A patch of protein surface crowded with arginine and lysine poses an awkward chemical problem. Its charges are comfortable in water, so a binder has to make up for the water it displaces while also fitting the nonpolar side chains that lie between them. Large ribosomal subunit protein uL6 presents such a site, built mostly from helices, and the binder here is a 71-residue, three-helix miniprotein. All structures and binding outcomes below are computed, not measured.

Target sequence: MARIGKKPIQVPDKVKVSYTDRCITVSSDKGVLSRTVQGDVDLEIKEDHIHVVAGSENRKVLALQGLYRSLVNNMVQGVSTGFSRSLEINGIGYRVELNGQTVVLNIGYSHPINFELPDGVTAKVEKNVLTLASIDKELLGQTAASIRKLRPPEPYKGRGIKYTDEHIQRKAGKTK

Starting binder: ESFVQMFVRLADKLFDAADRIIEELREAGIDEEEVEEIEDELDQRVIDFLDYLGDDPDKAWEFADWLDANQ

Here is the predicted structure of the unmutated complex.
Amino acid sequence: MARIGKKPIQVPDKVKVSYTDRCITVSSDKGVLSRTVQGDVDLEIKEDHIHVVAGSENRKVLALQGLYRSLVNNMVQGVSTGFSRSLEINGIGYRVELNGQTVVLNIGYSHPINFELPDGVTAKVEKNVLTLASIDKELLGQTAASIRKLRPPEPYKGRGIKYTDEHIQRKAGKTK
Amino acid sequence: ESFVQMFVRLADKLFDAADRIIEELREAGIDEEEVEEIEDELDQRVIDFLDYLGDDPDKAWEFADWLDANQ
Repeated sequence: MARIGKKPIQVPDKVKVSYTDRCITVSSDKGVLSRTVQGDVDLEIKEDHIHVVAGSENRKVLALQGLYRSLVNNMVQGVSTGFSRSLEINGIGYRVELNGQTVVLNIGYSHPINFELPDGVTAKVEKNVLTLASIDKELLGQTAASIRKLRPPEPYKGRGIKYTDEHIQRKAGKTK
Repeated sequence: ESFVQMFVRLADKLFDAADRIIEELREAGIDEEEVEEIEDELDQRVIDFLDYLGDDPDKAWEFADWLDANQ
């Protein structure tokens, strides 16, 4: 039984919710997010909360119920407060700069890497810390992961791109 | 691949692995009542792990990438 999927999603007053033709839309003064609900799950929209309903007790349907509870909750939180994620670019000679919507990374390749931020993601750079922000948690997470993949942290010298809250075990004298 | 499609693929793989474990218990002659209890617990552990991944999209994508790299 999916415990998370059964918890109602609380909807703050400033968030407007509509659900038509299996498409949930949440909106606020910060923006609008929409998502189509797929599979044997559905939504019940109440005045101040949302329930995700499973169409059966099948274990895959219960997993999907939990997923949509998380996705819809993230949509509500995203238009309400927004999300941010910070990356550290560590290493001698490594640099990060912002040129409009392009993150420019000097991370050990023979040339700088230009990473174009998708629409809906903004960034700022302070020293070696790149902070990304979005109302769309999935887009934010995917964007942050794509940047980290360009140079994942190395255990030997600790060089690379890491989430600021990520713990990396460094090992002296080791190579990958 | 969308996040939901990736999540469903992960769920399929994890439940398939769980089913292989249960089949091995049955082939070993473990009592069916005990196997059913283990099956329910294993399914709940998979669901709990999937809930953990669904709560944090960047972790879910990292896990998917890890699986693809280590298959």

Each mutant is made from the best design so far and compared with it. Substitutions always refer to the binder.

## I47T

The binder's Ile47, in helix 2, rests against target Ala2 and Leu62. Let's talk about I47T: it is predicted to hurt binding. Threonine finds no steady partner, and binder Pro57 loses its packing elsewhere. A small polar side chain is probably a poor match for these nonpolar neighbors.

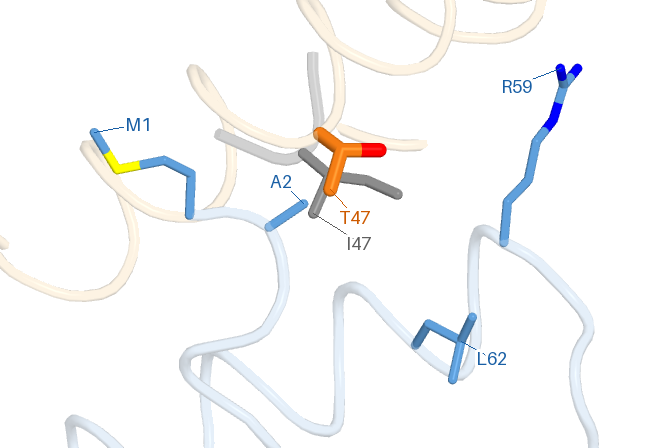
I47T near target Ala2 and Leu62, with the old side chain gray, the new one orange and target residues blue. The close-ups each come from a single predicted structure, whose polar contacts are dashed; only those that persist from model to model count as bonds in the text.

## F7M/L50Y/P57D

Binder Phe7 in helix 1 contacts target Leu67, Leu50 in helix 2 grazes target Ala63, and Pro57 in helix 3 meets target Lys137 and Glu138. After F7M/L50Y/P57D, the binder is predicted to bind more loosely. Met7 keeps its partner, Tyr50 reaches Ala63 and Leu67, and Asp57 holds nothing steadily. The binder shifts, and its Phe3 and Val4 leave Leu67, which may explain the loss without implicating any one substitution.

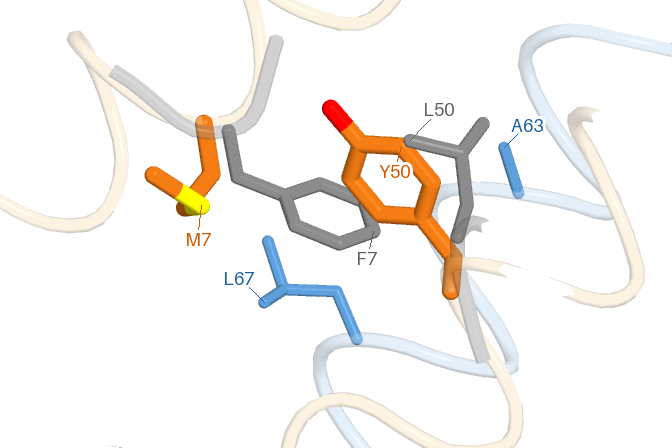
L50Y and F7M beside target Ala63 and Leu67.

## D43S/D51L/D65E

Binder Asp43 and Asp65 form salt bridges with target Arg59 and Lys149, while Asp51 touches target Ile4. The computed verdict on D43S/D51L/D65E: probable impairment. Leu51 adds contact with target Gly66, but Ser43 offers only a hydrogen bond and Glu65 only packing. The combined changes may cost more polar interaction than the leucine repays.

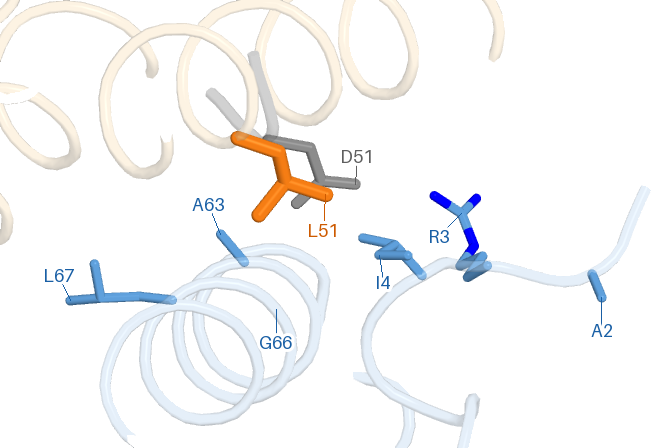
D51L with target Arg3, Ile4 and Gly66.

## F15Y/D51R/P57D

Binder Phe15, in helix 1, lies against target Arg59 and Lys60. Asp51 meets target Ile4, and Pro57 meets target Lys137 and Glu138. The F15Y/D51R/P57D combination sharply reduces predicted affinity. The binder cannot be placed reliably, so its contacts offer no explanation.

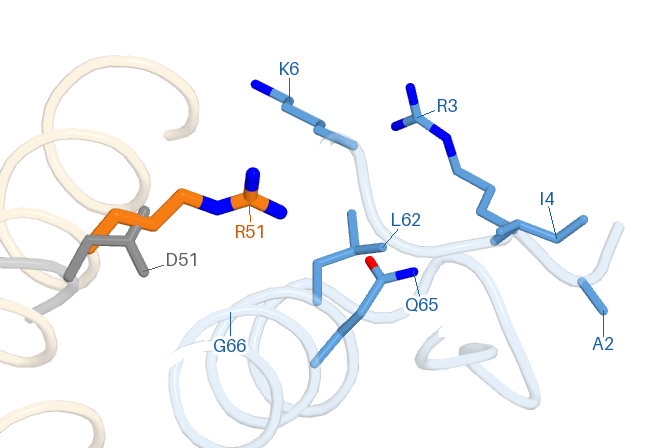
D51R among target Arg3, Ile4 and Lys6.

## V4Q

Near the start of helix 1, binder Val4 touches target Leu67. Consider V4Q: it makes no real difference to predicted binding. Gln4 instead leans on target Tyr68 and hydrogen bonds to it, apparently an even trade. Valine stays.

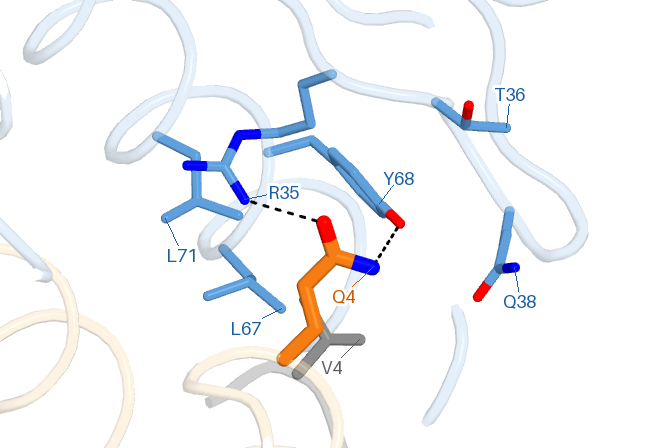
V4Q near target Leu67, Tyr68 and Leu71.

## I47W

This mutant puts a large ring in place of binder Ile47, beside target Ala2 and Leu62. After I47W, the binder is expected to hold on less tightly. Tryptophan keeps both partners and adds target Met1, Arg59 and Ala63, but binder Asp43 loses its salt bridge and Phe15 leaves target Lys60. The extra bulk seems to disturb its surroundings.

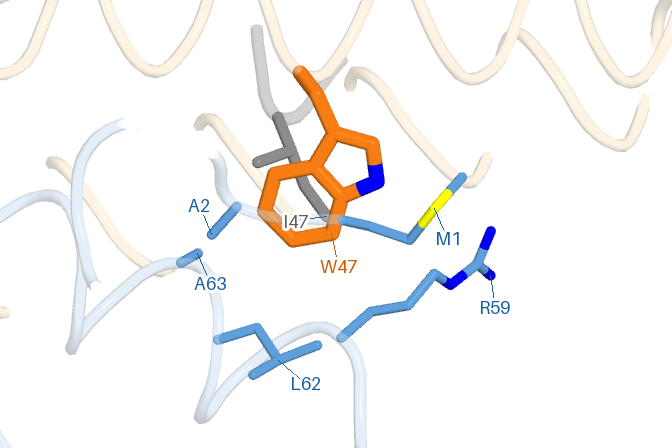
I47W with target Met1, Ala2, Arg59, Leu62 and Ala63.

## D58L

In helix 3, binder Asp58 pairs with target Arg85 and sits against target Gly141. D58L on this target is predicted to be a wash. Leucine exchanges those partners for target Ala145 and Tyr163, so nonpolar contact plausibly offsets the missing salt bridge. The substitution is not kept.

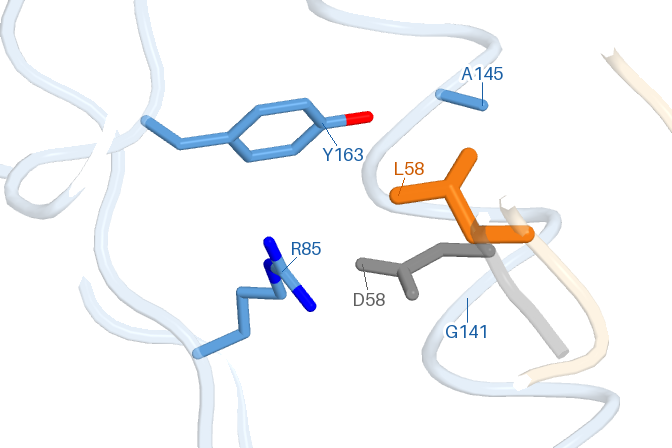
D58L with target Arg85, Gly141, Ala145 and Tyr163.

## P57D

Binder Pro57, which rests on target Lys137 and Glu138, now changes alone. The P57D substitution is neutral for predicted affinity. Asp57 gains a salt bridge to Lys137, while binder Asp55 loses its backbone hydrogen bond there and binder Asp65 loses its salt bridge. These effects may cancel, suggesting that the earlier mutants containing P57D suffer from their other substitutions or from the combination.

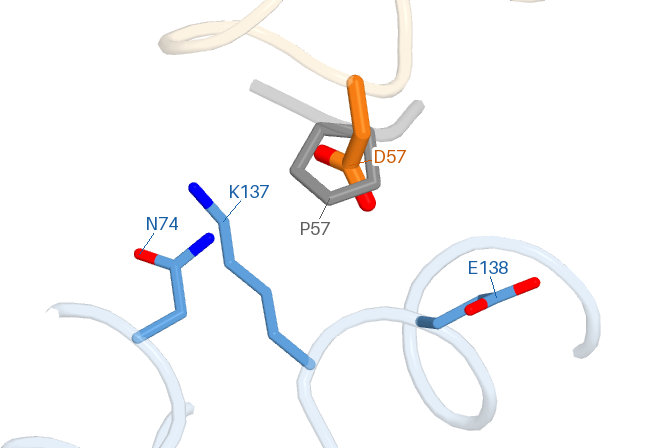
P57D beside target Lys137 and Glu138.

## I47P

Back at binder Ile47 and its target neighbors Ala2 and Leu62, let's talk about I47P. It leaves predicted binding about the same. Proline contacts target Arg3, and binder Asp43 again loses its salt bridge, so that loss alone cannot explain the tryptophan result. The position may simply prefer a modest nonpolar side chain. Proline generally strains helices, though, and isoleucine stays.

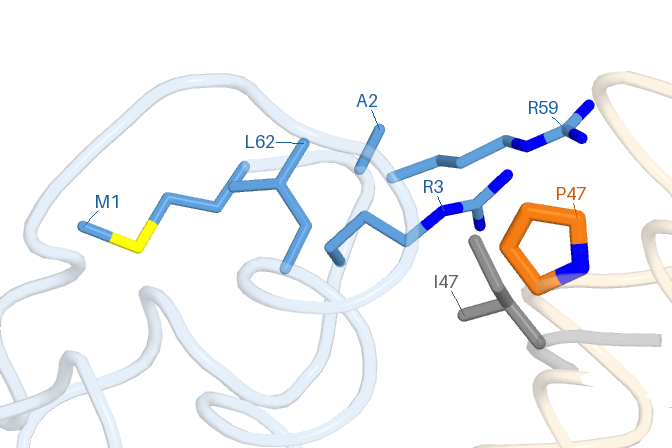
I47P near target Ala2, Arg3 and Leu62.

## F15Y

Here a single hydroxyl is added to binder Phe15, the ring against target Arg59 and Lys60. The prediction for F15Y: probable impairment, and a large one. Tyrosine keeps Arg59 but loses Lys60. The ring presumably lies along the hydrocarbon stems of these side chains, where a hydroxyl fits poorly. This substitution could by itself account for the F15Y/D51R/P57D result.

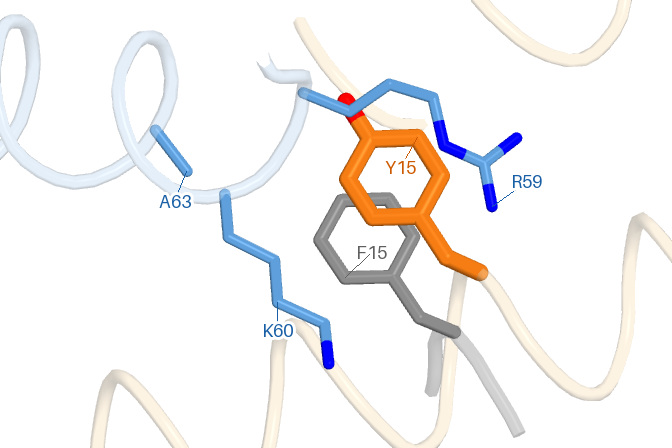
F15Y with target Arg59, Lys60 and Ala63.

## F3K

Binder Phe3, in helix 1, nestles against target Leu67, Leu71 and Glu138. The F3K substitution greatly reduces computed affinity. No dependable bound arrangement emerges, but a flexible, charged lysine is presumably a poor cover for leucines.

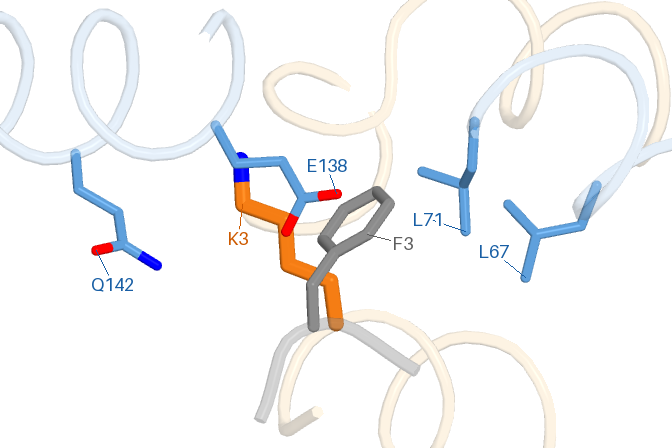
F3K near target Leu67, Leu71 and Glu138.

## F15E

Binder Phe15 sits against two positive target residues, Arg59 and Lys60. Take F15E, which puts a negative charge there: it is expected to hurt binding badly. The binder's placement becomes uncertain. Together with the tyrosine result, this suggests that nonpolar packing matters more here than charge pairing.

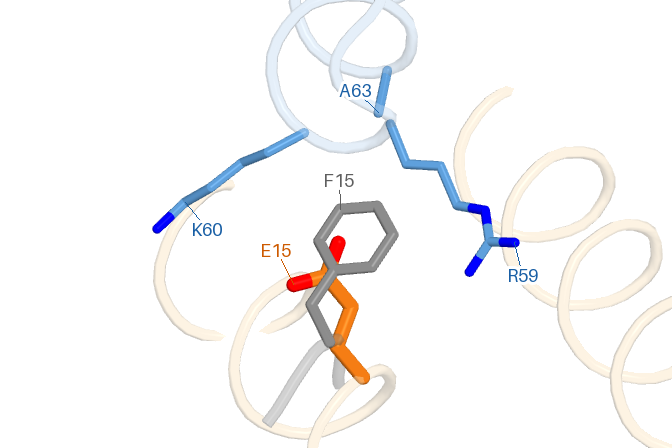
F15E with target Arg59, Lys60 and Ala63.

## K59E

The binder's own Lys59, in helix 3, has no lasting contact with the target. After K59E, the binder is predicted to bind tighter, making this the best design so far. Glu59 has no steady partner either, although binder Phe7 picks up target Ala63. Direct contacts explain little, but reversing the charge may improve long-range attraction to this positive surface.

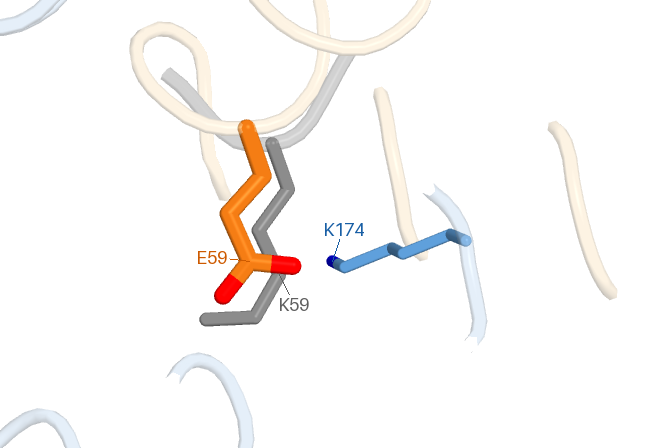
K59E and target Lys174.

## G54A

Binder Gly54, in helix 2, only brushes target Leu67, Ser70 and Asn74. G54A is a predicted improvement, and it is carried forward. The new methyl group settles against Leu67, probably filling a small gap. Alanine also favors a helix more than glycine does.

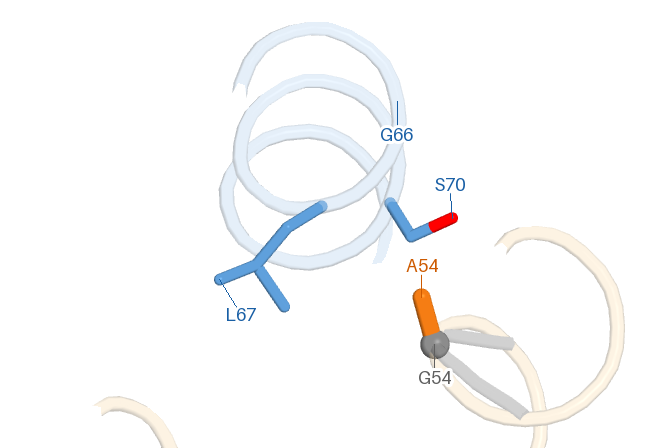
G54A beside target Gly66, Leu67 and Ser70.

## F7V/P57Y/E59N

Binder Phe7 now covers target Ala63 and Leu67, Pro57 meets target Lys137 and Glu138, and binder Glu59 remains unpaired. Together, F7V/P57Y/E59N strongly reduces predicted affinity. Val7 reaches only Leu67, Tyr57 keeps proline's partners, and Asn59 has none. Binder Glu62 also ends up near the like-charged target Glu166. Reduced packing and poorer electrostatics could both contribute.

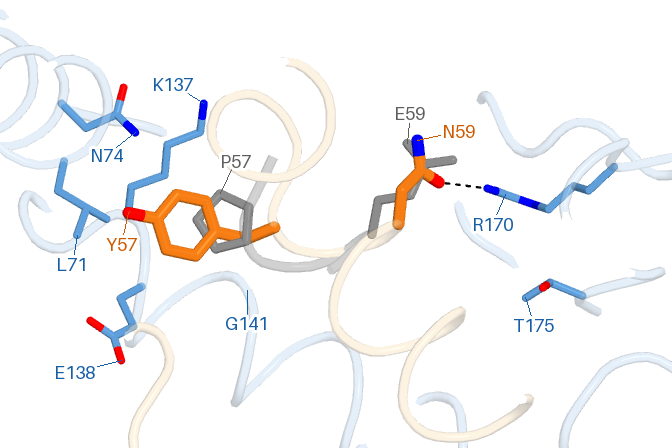
P57Y and E59N with target residues including Lys137, Glu138 and Arg170.

## E62W

In helix 3, binder Glu62 forms a salt bridge with target Arg148 and a hydrogen bond with target Tyr163, lying against both. What about E62W? Predicted binding hardly changes, and glutamate stays. Tryptophan merely skims Arg148, so the contacts do not explain why it costs so little.

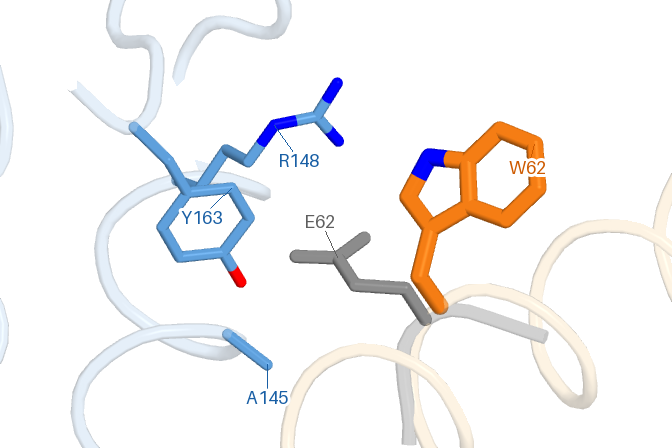
E62W near target Ala145, Arg148 and Tyr163.

## D58A

Binder Asp58 pairs with target Arg85 and now touches both target Gly141 and Tyr163. After D58A, the binder is expected to bind tighter, and the substitution is kept. Alanine preserves the packing while Asp56, in a binder loop, takes over the salt bridge. Alanine may fit close to Gly141 in a way the larger leucine cannot.

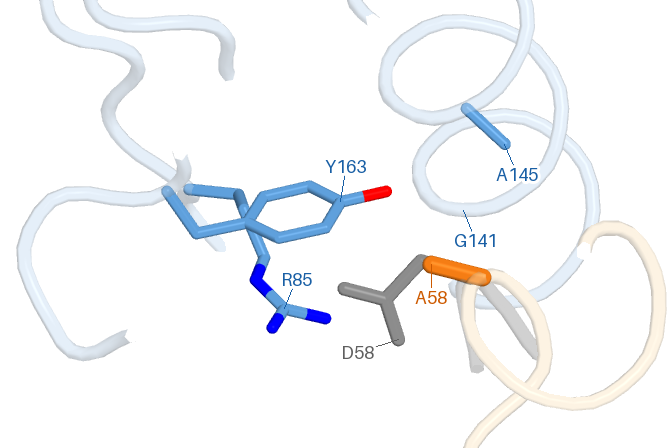
D58A with target Arg85, Gly141 and Tyr163.

## D43N/Q44N/D56N

Binder Asp43 and Asp56 pair with target Arg59 and Arg85, while Gln44 in helix 2 touches target Met1 and hydrogen bonds to its backbone. The D43N/Q44N/D56N combination enhances predicted affinity and is kept. Asn43 hydrogen bonds to Arg59, Asn44 switches to target Arg3, and Asn56 has no steady partner. Binder Ile47 and Asp51 also engage Arg3, and binder Asp55 hydrogen bonds to target Asn74. This network may outweigh the lost salt bridges, though no single substitution can be credited.

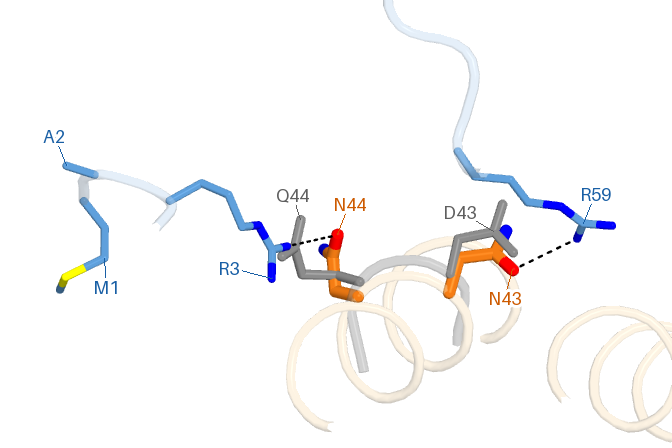
Q44N and D43N with target Met1, Arg3 and Arg59.

## What the target wants

The best design overall carries D43N/Q44N/G54A/D56N/D58A/K59E and is predicted to bind far better than the start.

Final binder: ESFVQMFVRLADKLFDAADRIIEELREAGIDEEEVEEIEDELNNRVIDFLDYLADNPAEAWEFADWLDANQ

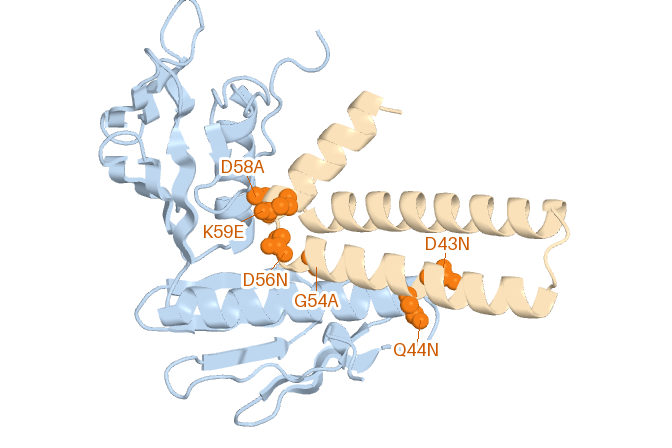
The final complex, with the target pale blue, the binder pale orange and side chains that differ from the start as orange spheres.

The predictions favor nonpolar anchors on binder helix 1: Phe3 against target Leu67 and Leu71, and Phe15 against target Arg59 and Lys60. Lysine at position 3 and tyrosine or glutamate at 15 carry large predicted penalties. Binder Phe7 looks worth keeping too, although it changes only alongside other residues.

Where the binder approaches closely, the predictions favor modest nonpolar side chains: isoleucine at 47 and alanine at 54 and 58. Threonine and tryptophan are best avoided at 47, and leucine gains nothing at 58. Positions 4, 57 and 62 tolerate the single substitutions tried.

Around this packing, the favored binder offers acids and amides to the target's positive residues. Asp12 meets target Lys60, Asp19 and Asn43 meet target Arg59, and Asn44, Asp48 and Asp51 surround target Arg3. Glutamate is preferred to lysine at binder position 59, where it pairs with target Arg85 in the final model. The predictions favor such polar partners around the phenylalanine anchors, with the rings themselves left in place.